User: What surface does the binder cover on this target, a gene transfer agent family protein from Paracoccaceae?
Target sequence: MAGAVDLVWPGGENAFRLGIGELQALQTATGMGPEHLLGLLQLGSWKVEQLEAILRNGLIGGGMEKAEATRLIRQTFSRGFGVALFKPACIQIMQAALYGPEDDPVGELSAVPETVPPDLNTDDGASAASTDLAP
Starting binder, an 81-residue minibinder: MLRRFARLFRIIKNVVKTIWIYYEVARKGEASPEEALREAERLVEEAIRRHPEEAERIRRKGEEELRELRRKLERLRRAAA

Folding the sequences together gives this model.
Amino acid sequence: MAGAVDLVWPGGENAFRLGIGELQALQTATGMGPEHLLGLLQLGSWKVEQLEAILRNGLIGGGMEKAEATRLIRQTFSRGFGVALFKPACIQIMQAALYGPEDDPVGELSAVPETVPPDLNTDDGASAASTDLAP
Amino acid sequence: MLRRFARLFRIIKNVVKTIWIYYEVARKGEASPEEALREAERLVEEAIRRHPEEAERIRRKGEEELRELRRKLERLRRAAA
């Protein structure tokens, strides 16, 4: 299913997807556009309700029945996890919805010979996300 | 076969990306370094359990990333002292 991501998160492993309908529901529920919401997640200015809404609507868009999604969210949130631990799933769900999943999962990788992991986030974790600054 | 290979790469990529977002969560003070590391370890174990045919590859990559995460979290603790 296009735009879906399978994530391991504190609630288990599930498929998440925000289609147009789910994005509209999020916009109505939060009063803000999806890019604005993603920005708040990255800045640390989020609300618990926003994390919950992203996860719930993502589960539904990924194919889970509404009652089951509500139950899973309630059970997971009641287990005493620090709420910020839900951010990685939420960020990845929003990014997939806004920018698409990884571009070419299969066709591009077939010819790459570098089995060595030269990807050396060589100590600059923050700048690793900004390596795409180069125009 | 290609589909299986692509699915494994996606699983590993998602796990690795999640680990490094936990680093950012800890760096911003939104969770403790210990909490972030514990959850990252749990996610790797869950991925291994869910994908037994690829468990050795997932474990190798996951433990490599967890070791690096631990180093970066320790650096954060020193800088905060």

Expert: The binder's first helix lies across a helical patch formed by target L85, K87, P88, I91 and Q92. Its second helix reaches the target's N-terminal strands around V8, W9 and E13. All structures and binding changes here are computational predictions, not experimental observations. Each round is compared with the reference, the best design so far, which is initially the starting binder.

User: What does K61R do in the first round?

Expert: Predicted binding is essentially unchanged, so the reference stays. Position 61, in the binder's third helix, has no lasting target contact as lysine or arginine, and both are positive. The pose shifts and binder N14 loses its hydrogen bond to the target's D6 backbone, at no evident cost.

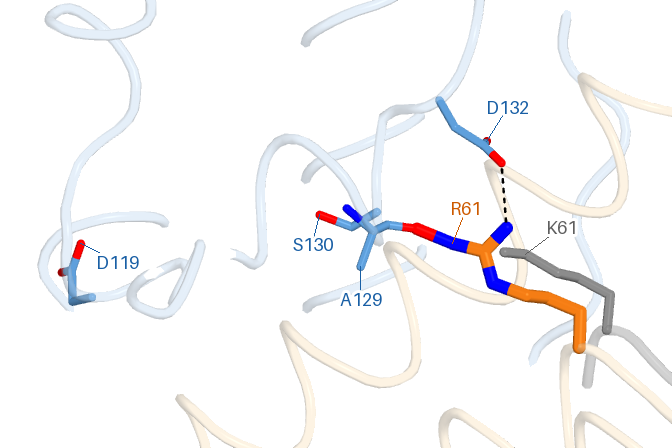
K61R with target D119, A129, S130 and D132; close-ups show the old side chain in gray, the new in orange and target residues in blue. These views use one predicted model apiece and draw its polar contacts as dashes; the description keeps to bonds found in a majority of the models.

User: What about N14L+A47V?

Expert: The pair is predicted to bind far worse and is dropped. Binder N14, in the first helix, hydrogen-bonds to the target's D6 backbone and rests against L7, while A47, in the second, only grazes V8. The variant has no reliable placement, so its contacts are unknown. Leucine cannot make that hydrogen bond and valine adds bulk, but either edit could be responsible.

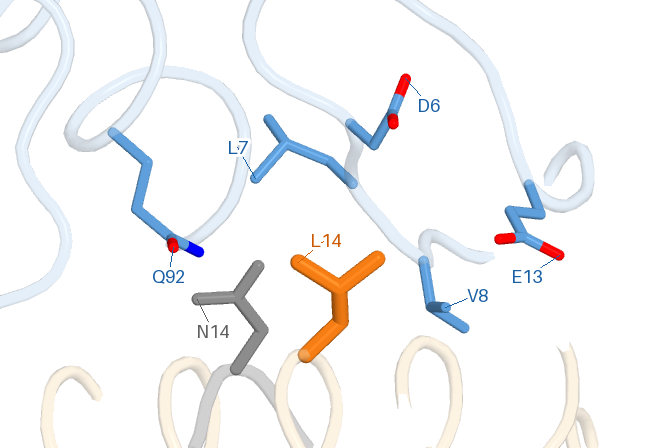
N14L with target D6, L7, V8, E13 and Q92.

User: How does L43Y+R50K fare?

Expert: It is a large predicted loss, and the reference holds. In the binder's second helix, L43 nestles against target V8 and W9, and R50 lies along E13. No trustworthy pose emerges after the edits. Tyrosine may be too bulky for leucine's nonpolar spot, while lysine keeps arginine's charge, though this round cannot separate them.

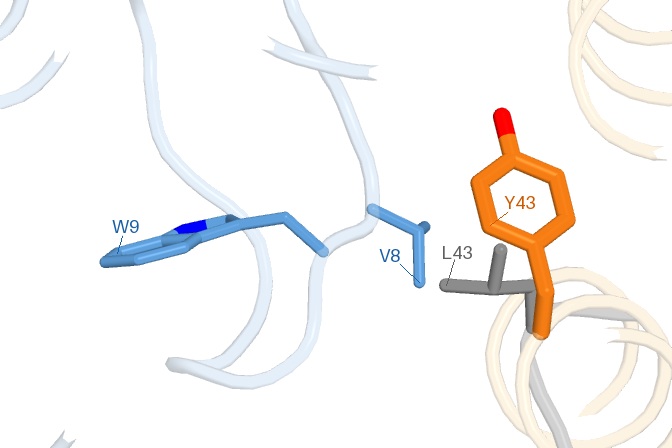
L43Y with target V8 and W9.

User: And V25F+K72H?

Expert: This variant comes out far behind in the prediction and is set aside. Binder V25 sits against target K87 from the first helix, whereas K72, in the third, just brushes D124. The new arrangement is too uncertain to read. A ring crowding valine's small space is a plausible cause, but the histidine may also contribute.

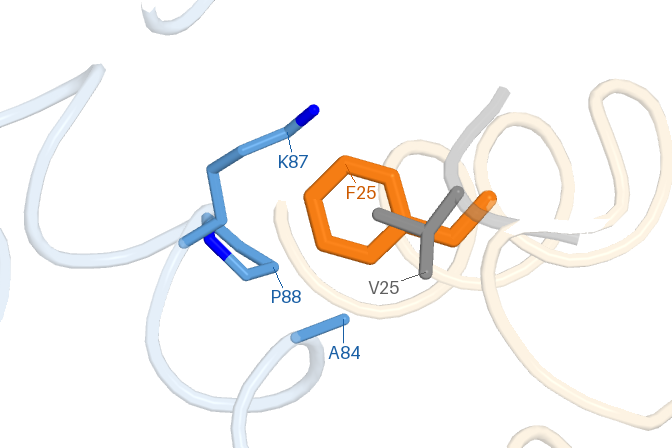
V25F with target A84, K87 and P88.

User: What happens with R75K?

Expert: It comes out about level in the prediction, leaving the reference in place. The pose moves, but this third-helix position keeps its charge and has no persistent target contact with either side chain.

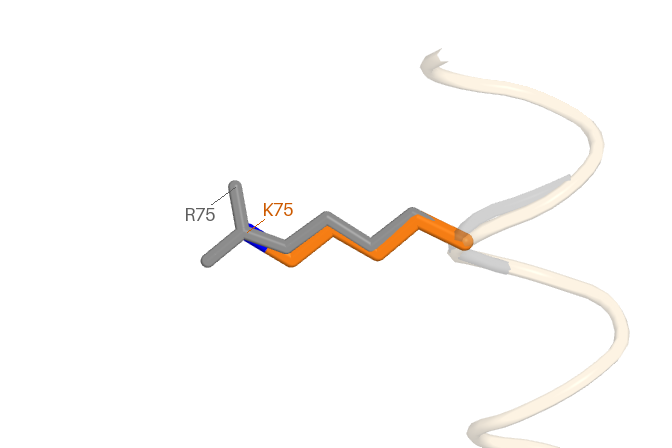
R75K, with the old binder laid onto the new pose and no target residue close enough to draw.

User: What does R42L+L43Q do?

Expert: It is predicted to destabilize the complex greatly, so neither edit is kept. Binder R42 only skims target F81, while its neighbor L43 covers V8 and W9. The variant cannot be placed with confidence. A polar amide probably suits that greasy patch poorly. Both pairs that replace L43 lose heavily, which points toward the leucine without isolating it.

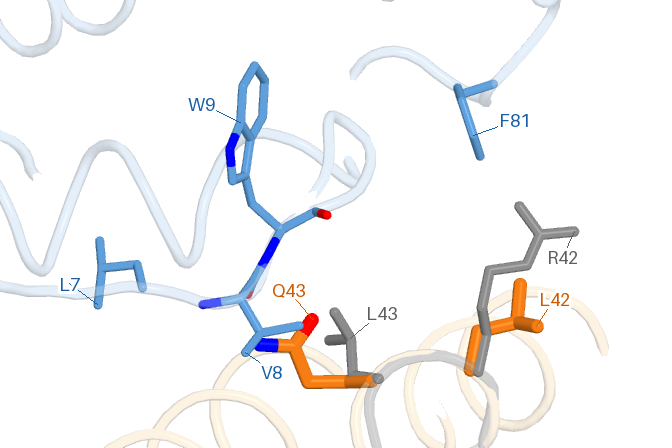
R42L+L43Q with target L7, V8, W9 and F81, the variant laid onto the earlier design's pose.

User: How about K13A+E46G?

Expert: The pair is predicted to bind worse and is not retained. Binder K13, in the first helix, forms a salt bridge with target E102, whereas alanine holds no contact. Binder E46, in the second helix, leans on target V8, and glycine merely grazes V8 and E13. The binder adopts a different pose. The lost charge pair, the reduced packing or glycine's tendency to loosen a helix could each matter.

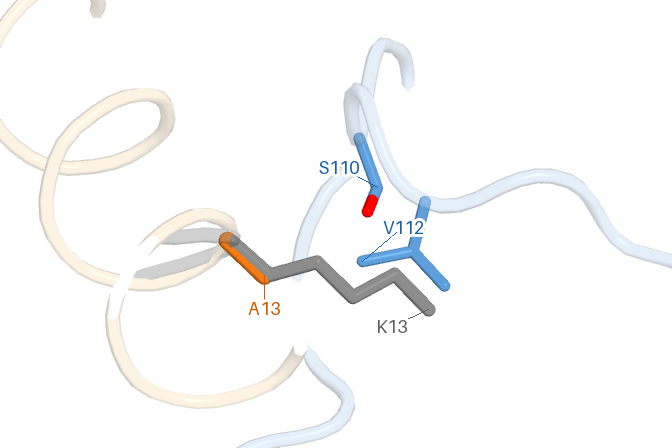
K13A with target S110 and V112, the old binder laid onto the new pose.

User: What about E46K on its own?

Expert: That is predicted to diminish binding, and the reference stays. Lysine keeps the contact with target V8 and adds hydrogen bonds to the backbone of W9 and P10. However, the pose shifts, and binder loop residue E30 no longer rests against target K87. The new bonds may not compensate for that adjustment, or the binder may lose a useful negative charge near its own R42 and R50.

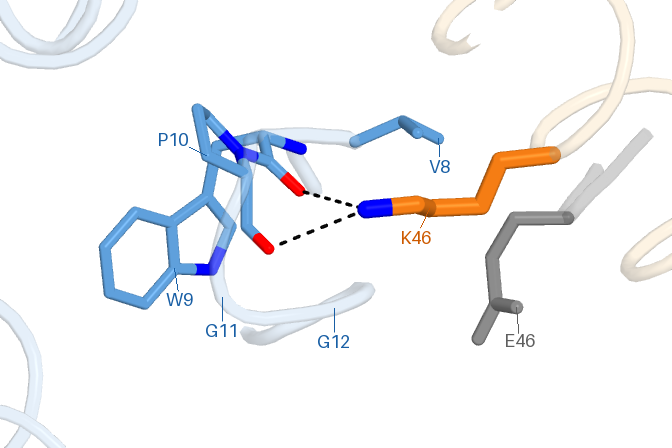
E46K with target V8, W9, P10, G11 and G12.

User: What does I11L give?

Expert: It gives a large predicted gain and becomes the reference. Neither isoleucine nor leucine at this first-helix position keeps a contact with the target. The pose shifts, bringing binder R10 against target D103, but the contacts hardly explain so large an effect. Leucine favors helices more than isoleucine does, so it may help shape or seat this helix.

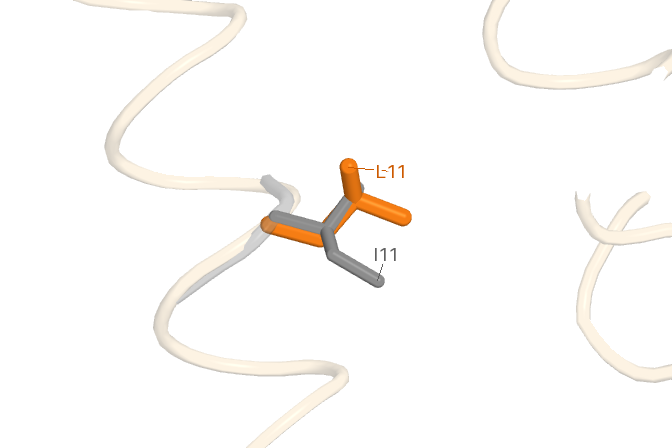
I11L, with the old binder laid onto the new pose and no target residue close enough to draw.

User: With L11 in place, how does R3L+R42Q do?

Expert: It comes out behind in the prediction, so both edits are dropped. Position 3, early in the binder's first helix, has no stable contact either way. Binder R42 lightly touches target W9, P10 and F81, and glutamine gives that up. As the pose shifts, binder Y22 also loses its hydrogen bond to the target's L85 backbone. Those losses may contribute, though neither edit is tested alone.

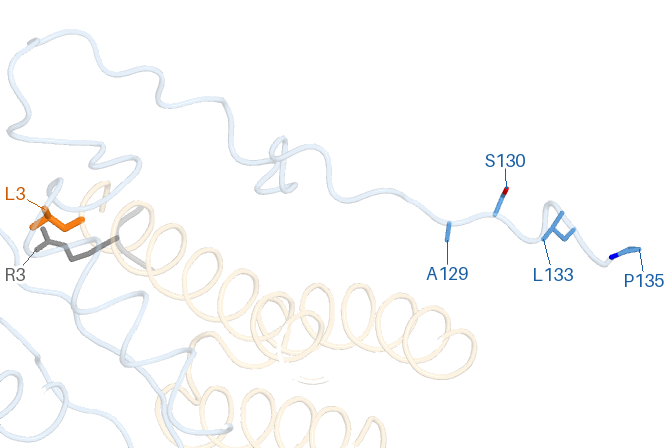
R3L with target A129, S130, L133 and P135.

User: And F5L+E39M?

Expert: Together they are predicted to boost binding greatly, making this the new reference. In the first helix, binder F5 only brushes target P118, and leucine has no lasting contact. In the second, E39 lies against target F81 and L85; methionine keeps those contacts and reaches P10 in a shifted pose. Replacing a charge with a flexible, nonpolar chain on this hydrophobic patch is a likely explanation, although F5L may share the credit.

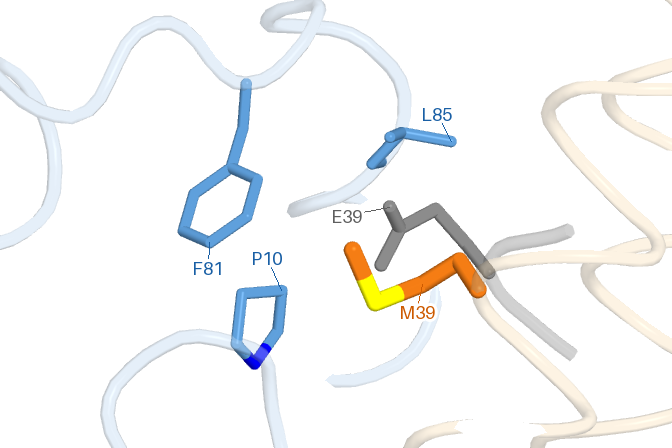
E39M with target P10, F81 and L85.

User: What comes of I21L+K28Q?

Expert: The pair is predicted to bind better and is carried forward. Both positions are in the binder's first helix. Leucine covers target P88, I91 and Q92, as isoleucine does. Glutamine keeps lysine's hydrogen bond to the target's Q42 backbone and replaces a close approach of like charges with a hydrogen bond to K87. That relief plausibly helps, though it is not isolated. The pose also adjusts: binder V25 moves from target K87 to P88 and L43 gains P10, while T18 loses its packing with P88 and E30 its packing with K87.

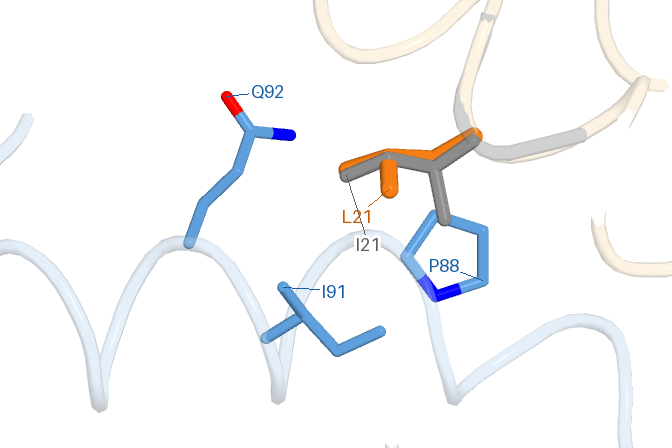
I21L with target P88, I91 and Q92, the old binder laid onto the new pose.

User: How does N14F+A31M compare?

Expert: It is predicted to bind far worse, and the reference is unchanged. Phenylalanine at binder position 14 meets target V5, abandoning asparagine's contact with L7 and hydrogen bond to the D6 backbone. In the binder's loop, methionine settles against target L85, which A31 only grazes. The pose shifts, V25 regains target K87, and binder M39 and R42 come away from F81. The ring may fit poorly beside the strand, or M31 may displace the second helix.

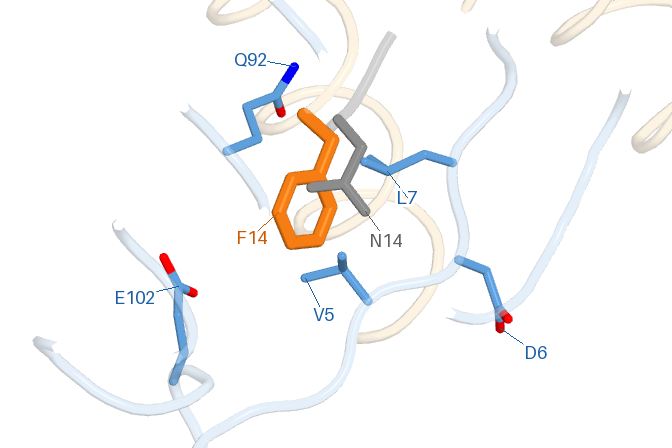
N14F with target V5, D6, L7, Q92 and E102.

User: What about I12L+R50K?

Expert: Predicted binding stays about the same, so the reference remains. Position 12, in the binder's first helix, makes no sustained contact before or after. Lysine at 50 keeps arginine's contact with target E13 but not G12. In the shifted pose, binder E46 trades target V8 for G12, and L43 loses P10. Lysine seems tolerated here, which makes L43Y the likelier cause of the earlier L43Y+R50K loss.

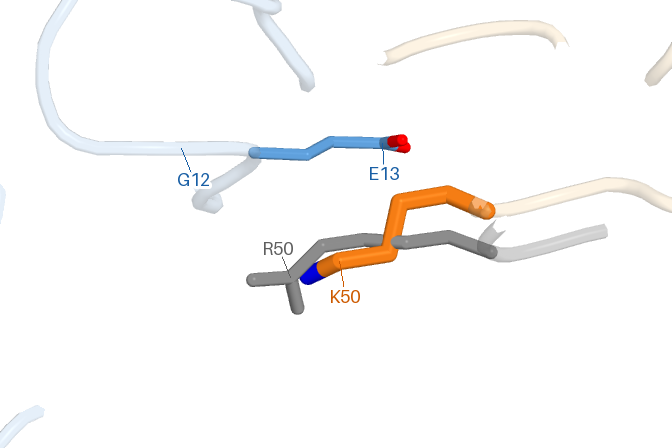
R50K with target G12 and E13.

User: What does L21F do?

Expert: It is predicted to destabilize the complex, so leucine stays. Phenylalanine meets the same target residues, P88, I91 and Q92, but the pose shifts. Binder K17 loses its contact with Q92 and hydrogen bond to Q95, and L43 leaves P10. The ring probably needs more room than leucine or isoleucine and disturbs the surrounding fit.

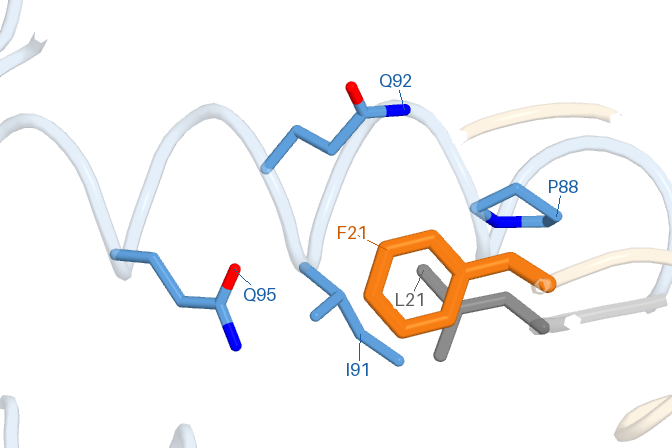
L21F with target P88, I91, Q92 and Q95.

User: And K17M?

Expert: The prediction shows no real change, and the reference is kept. Binder K17, in the first helix, lies against target Q92, hydrogen-bonds to Q95 and forms a salt bridge with E102. In a shifted pose, methionine keeps only the Q92 contact. The polar interactions may bring little net benefit, since they compete with water.

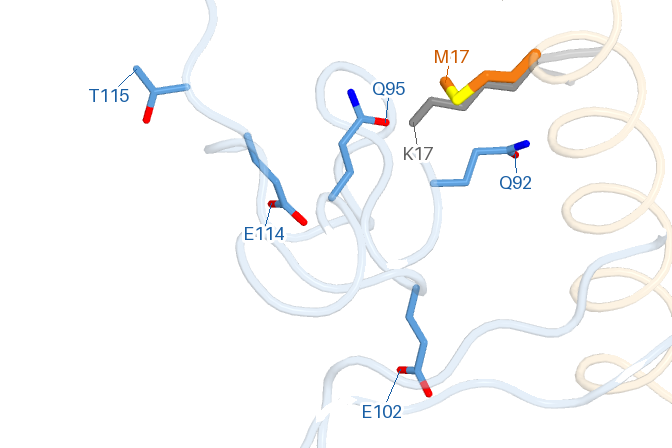
K17M with target Q92, Q95, E102, E114 and T115.

User: Which design is best overall, and what does this target want?

Expert: The best carries F5L+I11L+I21L+K28Q+E39M. It is predicted to bind far better than the start, with a confidently modelled interface.
Final sequence: MLRRLARLFRLIKNVVKTIWLYYEVARQGEASPEEALRMAERLVEEAIRRHPEEAERIRRKGEEELRELRRKLERLRRAAA

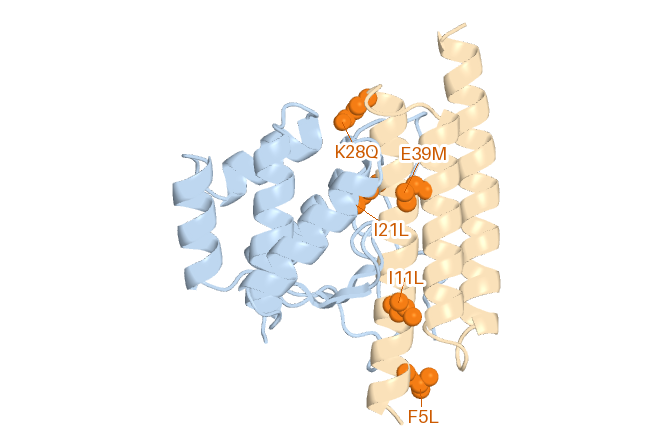
The final complex, with the target in pale blue, the binder in pale orange and side chains that differ from the start as orange spheres.

The predictions favor moderately sized nonpolar side chains at the center: binder L21 and V25 over the target's P88 region, M39 on P10, F81 and L85, and L43 on V8, W9 and P10. Binder Y22 adds packing and a backbone hydrogen bond at L85. Leucine is also favored at binder position 11, apparently indirectly.

Around the rim, the favored design uses polar partners: binder N14 for the target's D6 backbone, T18 for Q92, K13 for E102, H51 for E13, and neutral Q28 and acidic E30 for K87. Binder positions 17 and 50 appear more forgiving.

The predictions argue against phenylalanine at binder position 21 and lysine at 46. Less certainly, because the evidence comes from paired edits, they discourage nonpolar replacements for N14, a ring at 25, tyrosine or glutamine at 43, and a positive charge facing target K87.